# Nanobody variants against a DPANN EF1B domain-containing protein

The target was the translation elongation factor EF1B beta/delta subunit guanine nucleotide exchange domain-containing protein from the DPANN group.

Target sequence: MGMAMAVYRIYPEENADLAQLVDEISKIDKVKSVQREPIAFGLEVIKVGILFDDKKDKPEETEEKIRSLAGVREMESLDVTLIS

Starting nanobody, numbered sequentially along the chain: EVQLVESGGGVVQPGGSLRLSCAASGSIGRVHIMAWYRQAPGKQRELVALIFGGRPIKSADSVKGRFTISRVNAKDTVYLQMNSLRPEDTALYYCYMLKLLLYGSEEYWGQGTLVTVSS

Structure prediction before any mutation:
Amino acid sequence: MGMAMAVYRIYPEENADLAQLVDEISKIDKVKSVQREPIAFGLEVIKVGILFDDKKDKPEETEEKIRSLAGVREMESLDVTLIS
Amino acid sequence: EVQLVESGGGVVQPGGSLRLSCAASGSIGRVHIMAWYRQAPGKQRELVALIFGGRPIKSADSVKGRFTISRVNAKDTVYLQMNSLRPEDTALYYCYMLKLLLYGSEEYWGQGTLVTVSS
Repeated sequence: MGMAMAVYRIYPEENADLAQLVDEISKIDKVKSVQREPIAFGLEVIKVGILFDDKKDKPEETEEKIRSLAGVREMESLDVTLIS
Repeated sequence: EVQLVESGGGVVQPGGSLRLSCAASGSIGRVHIMAWYRQAPGKQRELVALIFGGRPIKSADSVKGRFTISRVNAKDTVYLQMNSLRPEDTALYYCYMLKLLLYGSEEYWGQGTLVTVSS
């Protein structure tokens, strides 16, 4: 089984409802973790983990779904790790 | 070795204007937050204005309508335009930058530039 975990940081729009955005991201297929990450002065970003089969799945499809959500200003790839 | 370098401080009369600038002395990669803080004598350091993701998103109520934070596109330079200055704006003004890492963050502070508003 060729499974991989990709980790992203999501930069929300200034007026985004973060609780709603987390909920919407969590419903996307292959998304396995969604965590609000506080940084400074009440500002937050969202860290997202997706789990996919590196032989069958194209993570770009999941990335596009996340990127297209209202309230997502930018998406940064942080890491990709093979799990086994 | 990267340092933040502020400039533009000085002495100004009430109602005057100053423009502060801050730049990193070398490359620090992507910086996620840029801000100006100030500290008046006997007071705690306070946030004046902040850019997150390239857009201004916070400023102190006491400076709204008078101070504007901005950045130069494609540069690690941040400005603070200060208009209609008041004696209570007298403070040491610090540049701040935050870089997010995969785990944790790195903070950068300048040494400060003094603004004195005196009648």

All structures and binding outcomes described here were computationally predicted, and none was measured.

## CDR2 and the CDR3 contact with target Ala40

Gly53Arg in the binder's CDR2 produced predicted binding about equivalent to that of the starting design. Arg53 lay against target Tyr11 and formed a salt bridge with target Glu74, whereas the starting design had no reliable placement on the target. These contacts brought no clear advantage, so the starting design remained the running best.

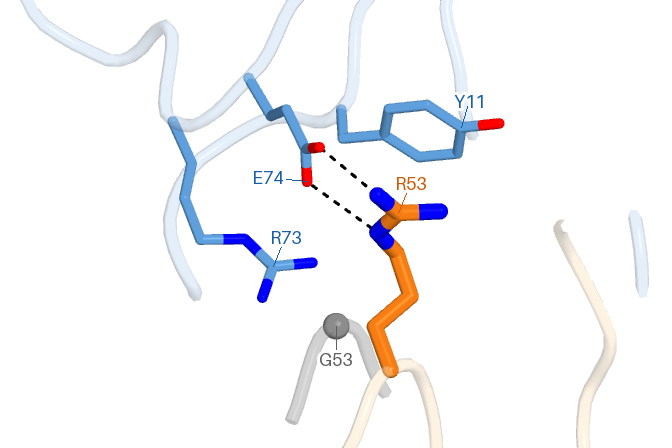
Gly53Arg, with the old residue in gray, the new one in orange, and target Tyr11, Arg73 and Glu74 in blue. Only one of the repeated predictions is pictured each time, with dashes for its possible hydrogen bonds; some don't hold up in repeat predictions, and the text doesn't count them.

Carrying Ile57Val in CDR2, the binder formed a modelled interaction that roughly matched that of the running best. The edit shortened the side chain by one carbon, but neither complex was defined well enough to interpret. Ile57 stayed.

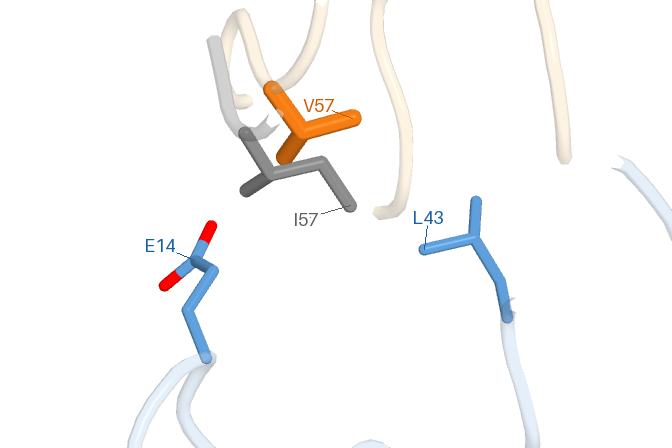
Ile57Val with target Glu14 and Leu43.

Relative to the running best, Phe52Asp in CDR2 made the predicted interaction weaker and was discarded. Replacing an aromatic ring with a short acid may have removed useful hydrophobic surface, although the binding geometry was uncertain in both designs.

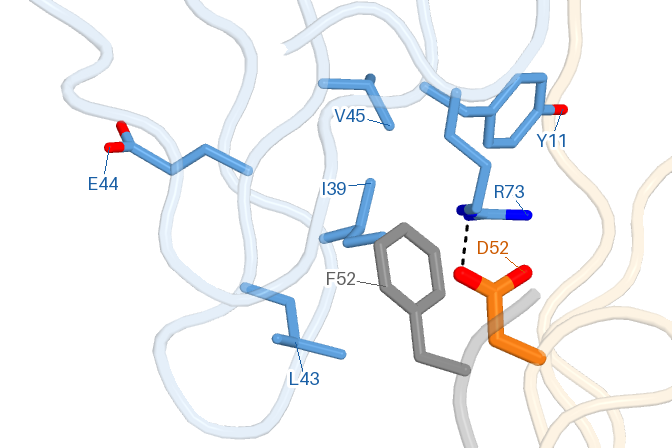
Phe52Asp with target residues including Tyr11, Ile39 and Leu43.

Ser105Glu in CDR3 produced tighter predicted binding, and this variant became the running best. The binder now had a defined placement, with Glu105 hydrogen-bonded to the backbone of target Ala40. The longer glutamate plausibly reached a partner that serine could not.

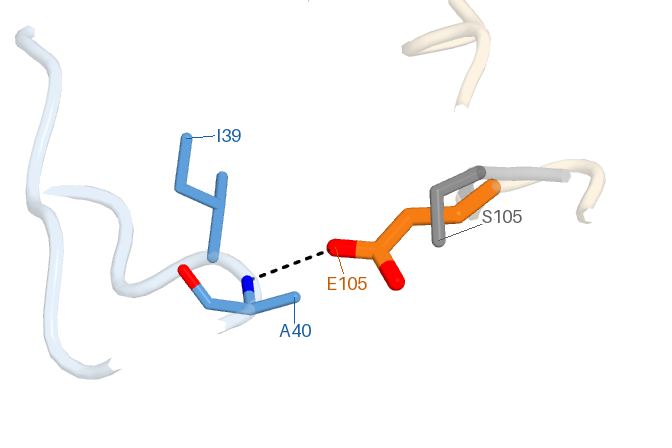
Ser105Glu with target Ile39 and Ala40.

Carrying Ile57Leu, the binder formed a weaker computed interaction than the running best, and the edit was set aside. Ile57 had rested against target Glu14 and Leu43, but the leucine variant could not be placed reliably. The two side chains are isomers, which suggested that shape mattered in this background.

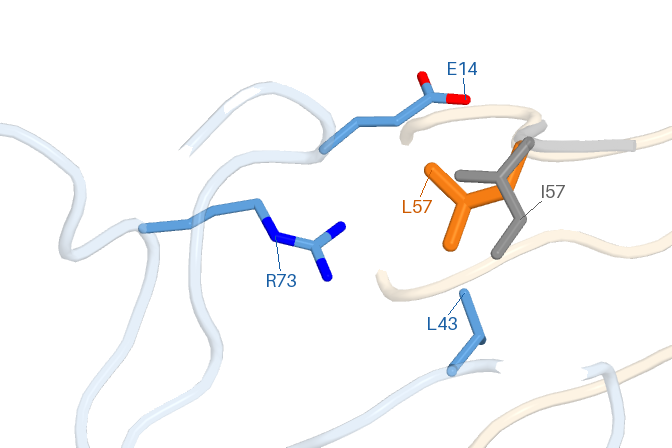
Ile57Leu with target Glu14, Leu43 and Arg73.

Relative to the running best, Gly53Leu made the predicted interaction stronger and was kept. Leu53 preserved the backbone hydrogen bond to target Arg73 and added packing against target Tyr11, Arg73 and Glu74, probably covering surface that glycine had left open. Binder Val31 replaced His32 against target Tyr11, and Leu102 gained a backbone hydrogen bond to target Arg9. Phe52 and Ile57 lost contact with target Ile39 and Glu14, respectively.

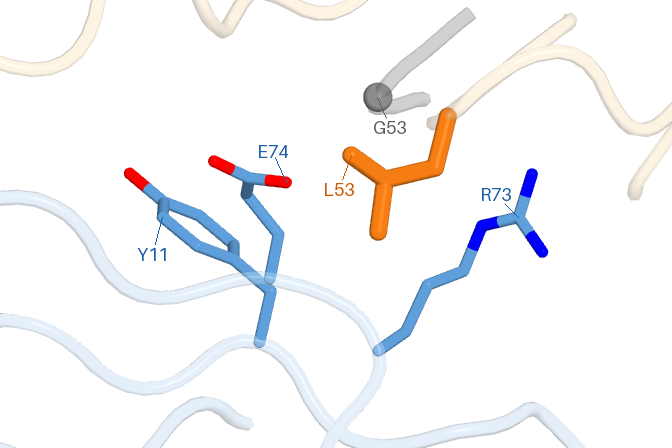
Gly53Leu with target Tyr11, Arg73 and Glu74.

Phe52His produced tighter modelled binding than the running best and was carried forward. Both rings lay against target Tyr11, so that contact did not explain the gain. Elsewhere, binder Arg55 acquired a salt bridge with target Glu14, which may have outweighed the loss of the bond between Leu102 and target Arg9.

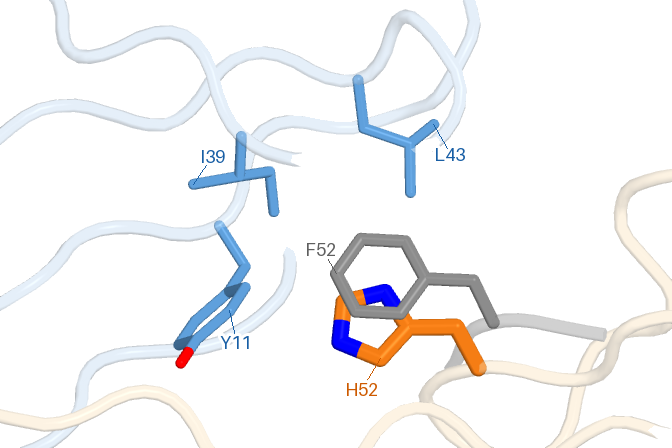
Phe52His with target Tyr11, Ile39 and Leu43.

## The binder loops along the target strands

Carrying Val31Arg+Gly54Phe, in CDR1 and CDR2, the binder formed a far weaker predicted interaction than the running best, and both edits were dropped. Arg31 retained valine's contact with target Tyr11, reached target Glu76 and formed a salt bridge with target Glu74. Gly54 had grazed target Arg73, but Phe54 found no lasting partner. Binder Leu47 met target Phe41, while Arg55 lost its bridge to target Glu14. Either edit could have caused the decline.

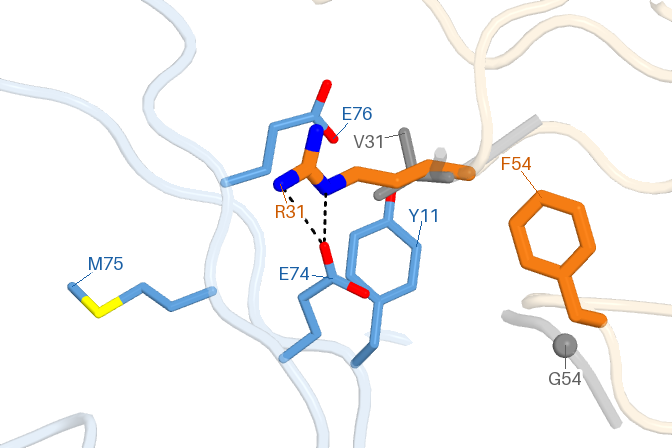
Val31Arg+Gly54Phe with target Tyr11, Glu74, Met75 and Glu76.

Relative to the running best, Leu102Phe in CDR3 made the computed interaction neither clearly stronger nor weaker. Phe102 kept the backbone hydrogen bond to target Lys47 and the contact with target Leu78, and its ring also reached target Val7. The extra packing brought no evident benefit, so Leu102 stayed.

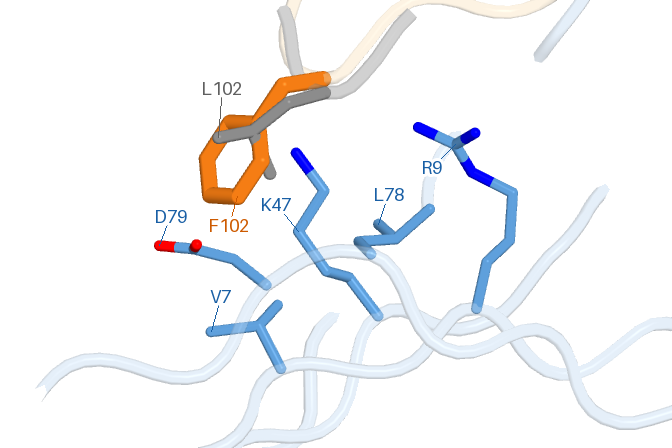
Leu102Phe with target residues including Val7, Lys47 and Leu78.

Val31Ile produced much looser predicted binding than the running best and was rejected. Ile31 still lay against target Tyr11 and additionally touched target Glu76. Extra nonpolar bulk beside a carboxylate may have been unfavorable, but the contacts did not explain so large a loss.

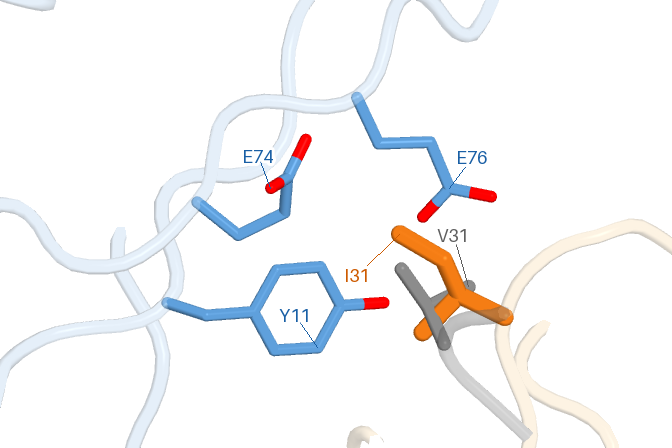
Val31Ile with target Tyr11, Glu74 and Glu76.

Carrying Met34Ala+His52Tyr, the binder formed a stronger modelled interaction and became the running best. Position 34, in CDR1, had no persistent target contact before or after. His52 had leaned on target Tyr11, whereas Tyr52 met the hydrophobic target residues Ile39 and Leu43. Binder His32 now packed against and hydrogen-bonded to target Tyr11, and Arg30 gained a salt bridge with target Glu76. Val31 left target Tyr11, and Leu53 lost its packing against target Arg73 and Glu74. The larger ring may have driven this rearrangement, but an indirect effect of Ala34 could not be excluded.

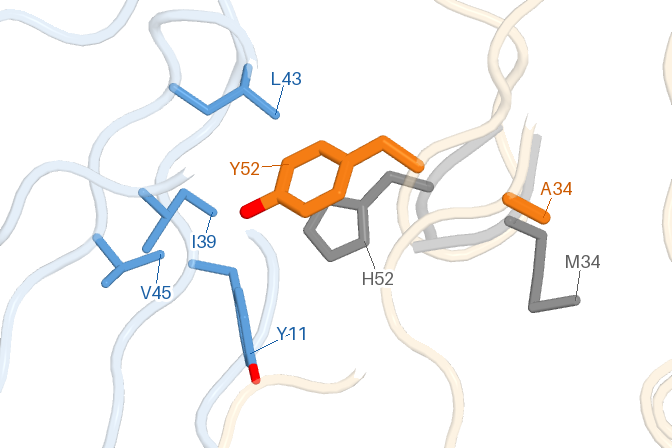
Met34Ala+His52Tyr with target Tyr11, Ile39, Leu43 and Val45.

Relative to the running best, Tyr52His+Leu100Phe made the predicted interaction far weaker, and neither edit was kept. His52 retained target Leu43, exchanged target Ile39 for Tyr11 and hydrogen-bonded to target Arg73. In CDR3, Phe100 kept leucine's contact with target Ile39 but lost target Arg9, and Glu105 lost its bond to target Ala40. With both loops altered, the cost could not be assigned to one edit.

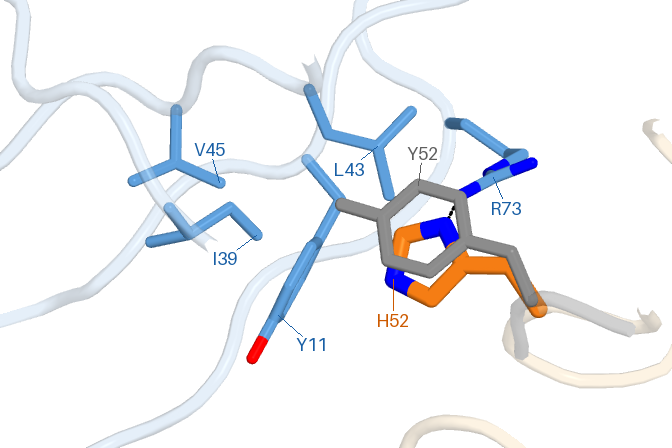
Tyr52His with target Tyr11, Ile39, Leu43, Val45 and Arg73.

Arg30Asp in CDR1 produced looser computed binding than the running best and was discarded. Arg30 had formed salt bridges with target Glu74 and Glu76, whereas Asp30 made no sustained contact. Reversing the charge probably turned attraction to this acidic patch into repulsion.

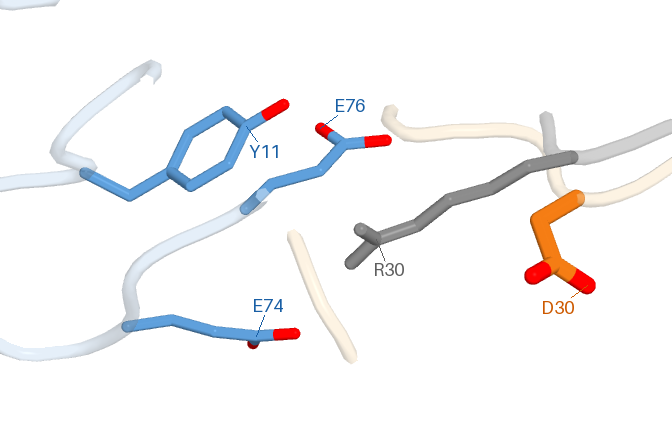
Arg30Asp with target Tyr11, Glu74 and Glu76.

Carrying Tyr52Met, the binder formed a much weaker predicted interaction than the running best, so Tyr52 stayed. Met52 made a backbone hydrogen bond to target Arg73 but gave up the packing against target Ile39 and Leu43. Binder Leu53 lost its own bond to target Arg73, and Ile57 separated from target Leu43. A flexible hydrophobic chain apparently could not replace the ring in positioning CDR2.

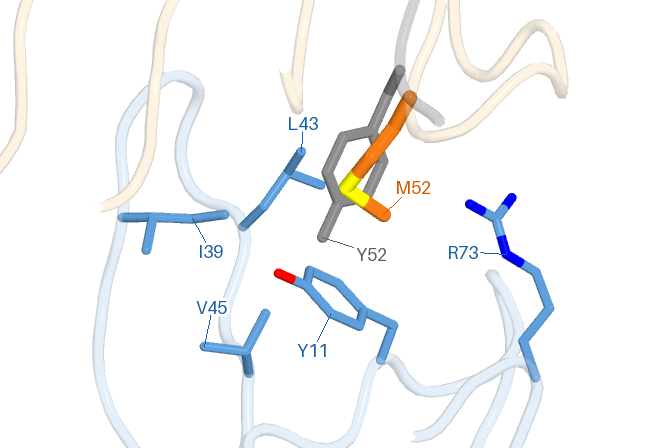
Tyr52Met with target Tyr11, Ile39, Leu43, Val45 and Arg73.

## The target loops and neighboring hydrophobic surfaces

Relative to the running best, Arg55Asn+Leu98Pro, in CDR2 and CDR3, made the modelled interaction weaker and was not adopted. Arg55 had formed a salt bridge with target Glu13 while lying against the like-charged target Arg73, which Asn55 only brushed. Pro98, like leucine, scarcely reached target Ala40, and it also grazed target Phe41. Binder Ile33 gained target Ile39 and Leu43 as Tyr52 lost target Ile39. His32 switched from target Glu76 to Glu74, and Arg30 lost its bridge to target Glu76. The missing charge, proline's backbone constraint or both could have been responsible.

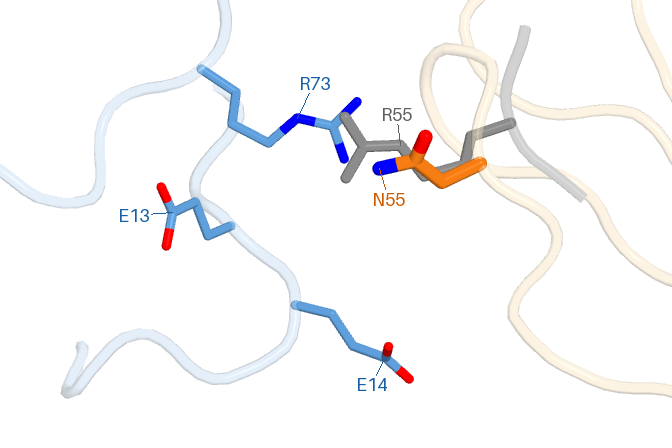
Arg55Asn with target Glu13, Glu14 and Arg73.

Leu50Met in CDR2 produced predicted binding comparable to that of the running best, which was retained. Both side chains rested against target Phe41, suggesting that this contact tolerated different hydrophobic shapes. Binder His32 lost its hydrogen bond to target Glu76 without obvious cost.

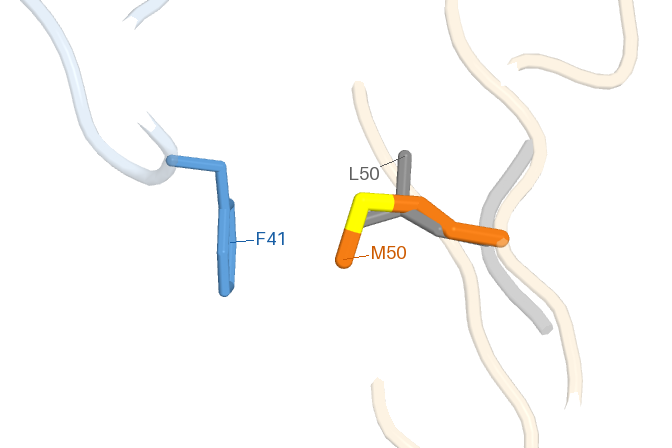
Leu50Met with target Phe41.

Carrying Leu98Trp, the binder formed a weaker computed interaction than the running best, and the edit was dropped. Trp98 pressed against target Ile39 and Ala40, where leucine had only skimmed the latter, and Leu53 regained packing against target Arg73. However, binder His32, Leu102 and Glu105 lost their hydrogen bonds to target Glu76, Lys47 and Ala40, respectively. The bulky indole may have displaced CDR3.

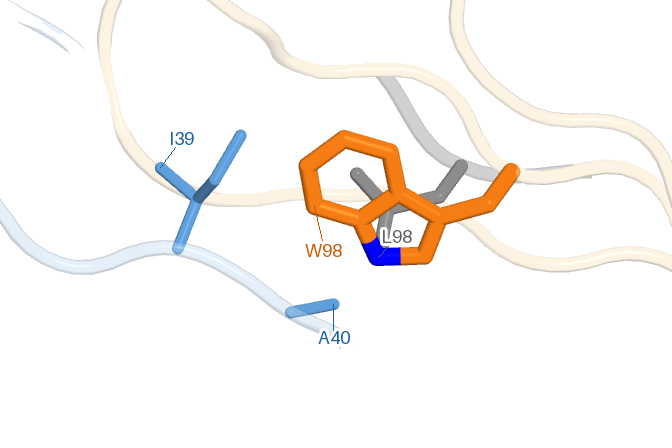
Leu98Trp with target Ile39 and Ala40.

Relative to the running best, Ile57Leu+Leu102Phe made the predicted interaction stronger, and both edits were kept. Leu57 maintained the contact with target Leu43, while Phe102 again added target Val7 to its contacts with target Lys47 and Leu78. Binder Tyr52 gained a backbone hydrogen bond to target Arg73, Leu53 packed against that same residue, and Glu105 met target Ile39. Singly, in earlier backgrounds, Ile57Leu had been unfavorable and Leu102Phe neutral, so the benefit presumably depended on their pairing or on the intervening edits.

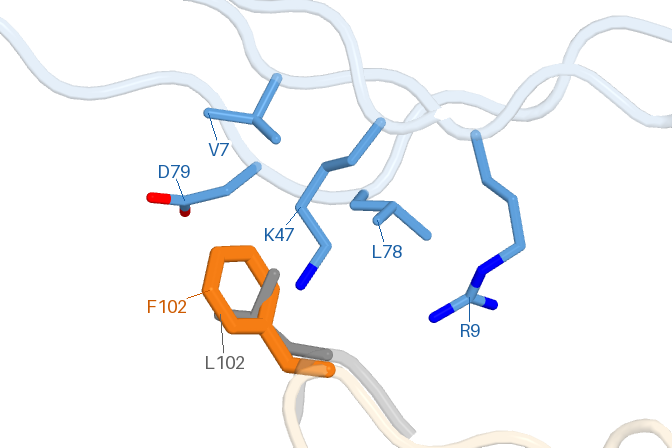
Leu102Phe with target Val7, Arg9, Lys47, Leu78 and Asp79.

## The whole interface

The best design overall carried Met34Ala+Phe52Tyr+Gly53Leu+Ile57Leu+Leu102Phe+Ser105Glu. Its interface was modelled with confidence, and its predicted binding was far stronger than that of the starting design.

Final sequence: EVQLVESGGGVVQPGGSLRLSCAASGSIGRVHIAAWYRQAPGKQRELVALIYLGRPLKSADSVKGRFTISRVNAKDTVYLQMNSLRPEDTALYYCYMLKLLFYGEEEYWGQGTLVTVSS

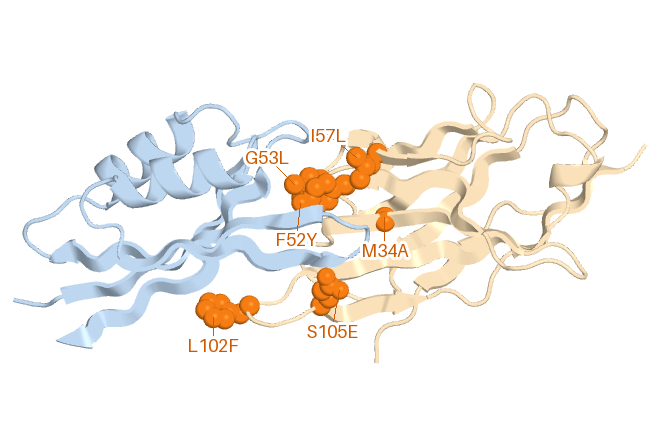
The final complex, with the target in pale blue, the binder in pale orange and the side chains that differ from the start as orange spheres.

The predictions favored a binder that covered the target's hydrophobic surfaces while preserving backbone hydrogen bonds. In CDR2, this meant a ring at position 52, with tyrosine meeting target Ile39 and Leu43 in the Ala34 background, and leucine at 53 against target Tyr11 and Arg73. Leucine or methionine at 50 suited target Phe41, which binder Ile33 and Tyr96 also contacted. Position 57 took an aliphatic side chain against target Leu43, with the preferred shape apparently depending on context.

In CDR3, the favored arrangement placed Glu105 at the backbone of target Ala40, Leu100 against target Arg9 and Ile39, and leucine or phenylalanine at 102 against target Leu78. Backbone hydrogen bonds joined positions 101 and 102 to target Arg9 and Lys47. Positive charges complemented the acidic patches, with binder Arg30 facing target Glu74 and Glu76 and, on less direct evidence, Arg55 facing target Glu13 and Glu14.

The predictions disfavored aspartate at binder positions 30 and 52, methionine at 52, isoleucine at 31 and tryptophan at 98. Added contact alone was a poor guide to predicted binding, particularly when existing hydrogen bonds or salt bridges were lost in exchange.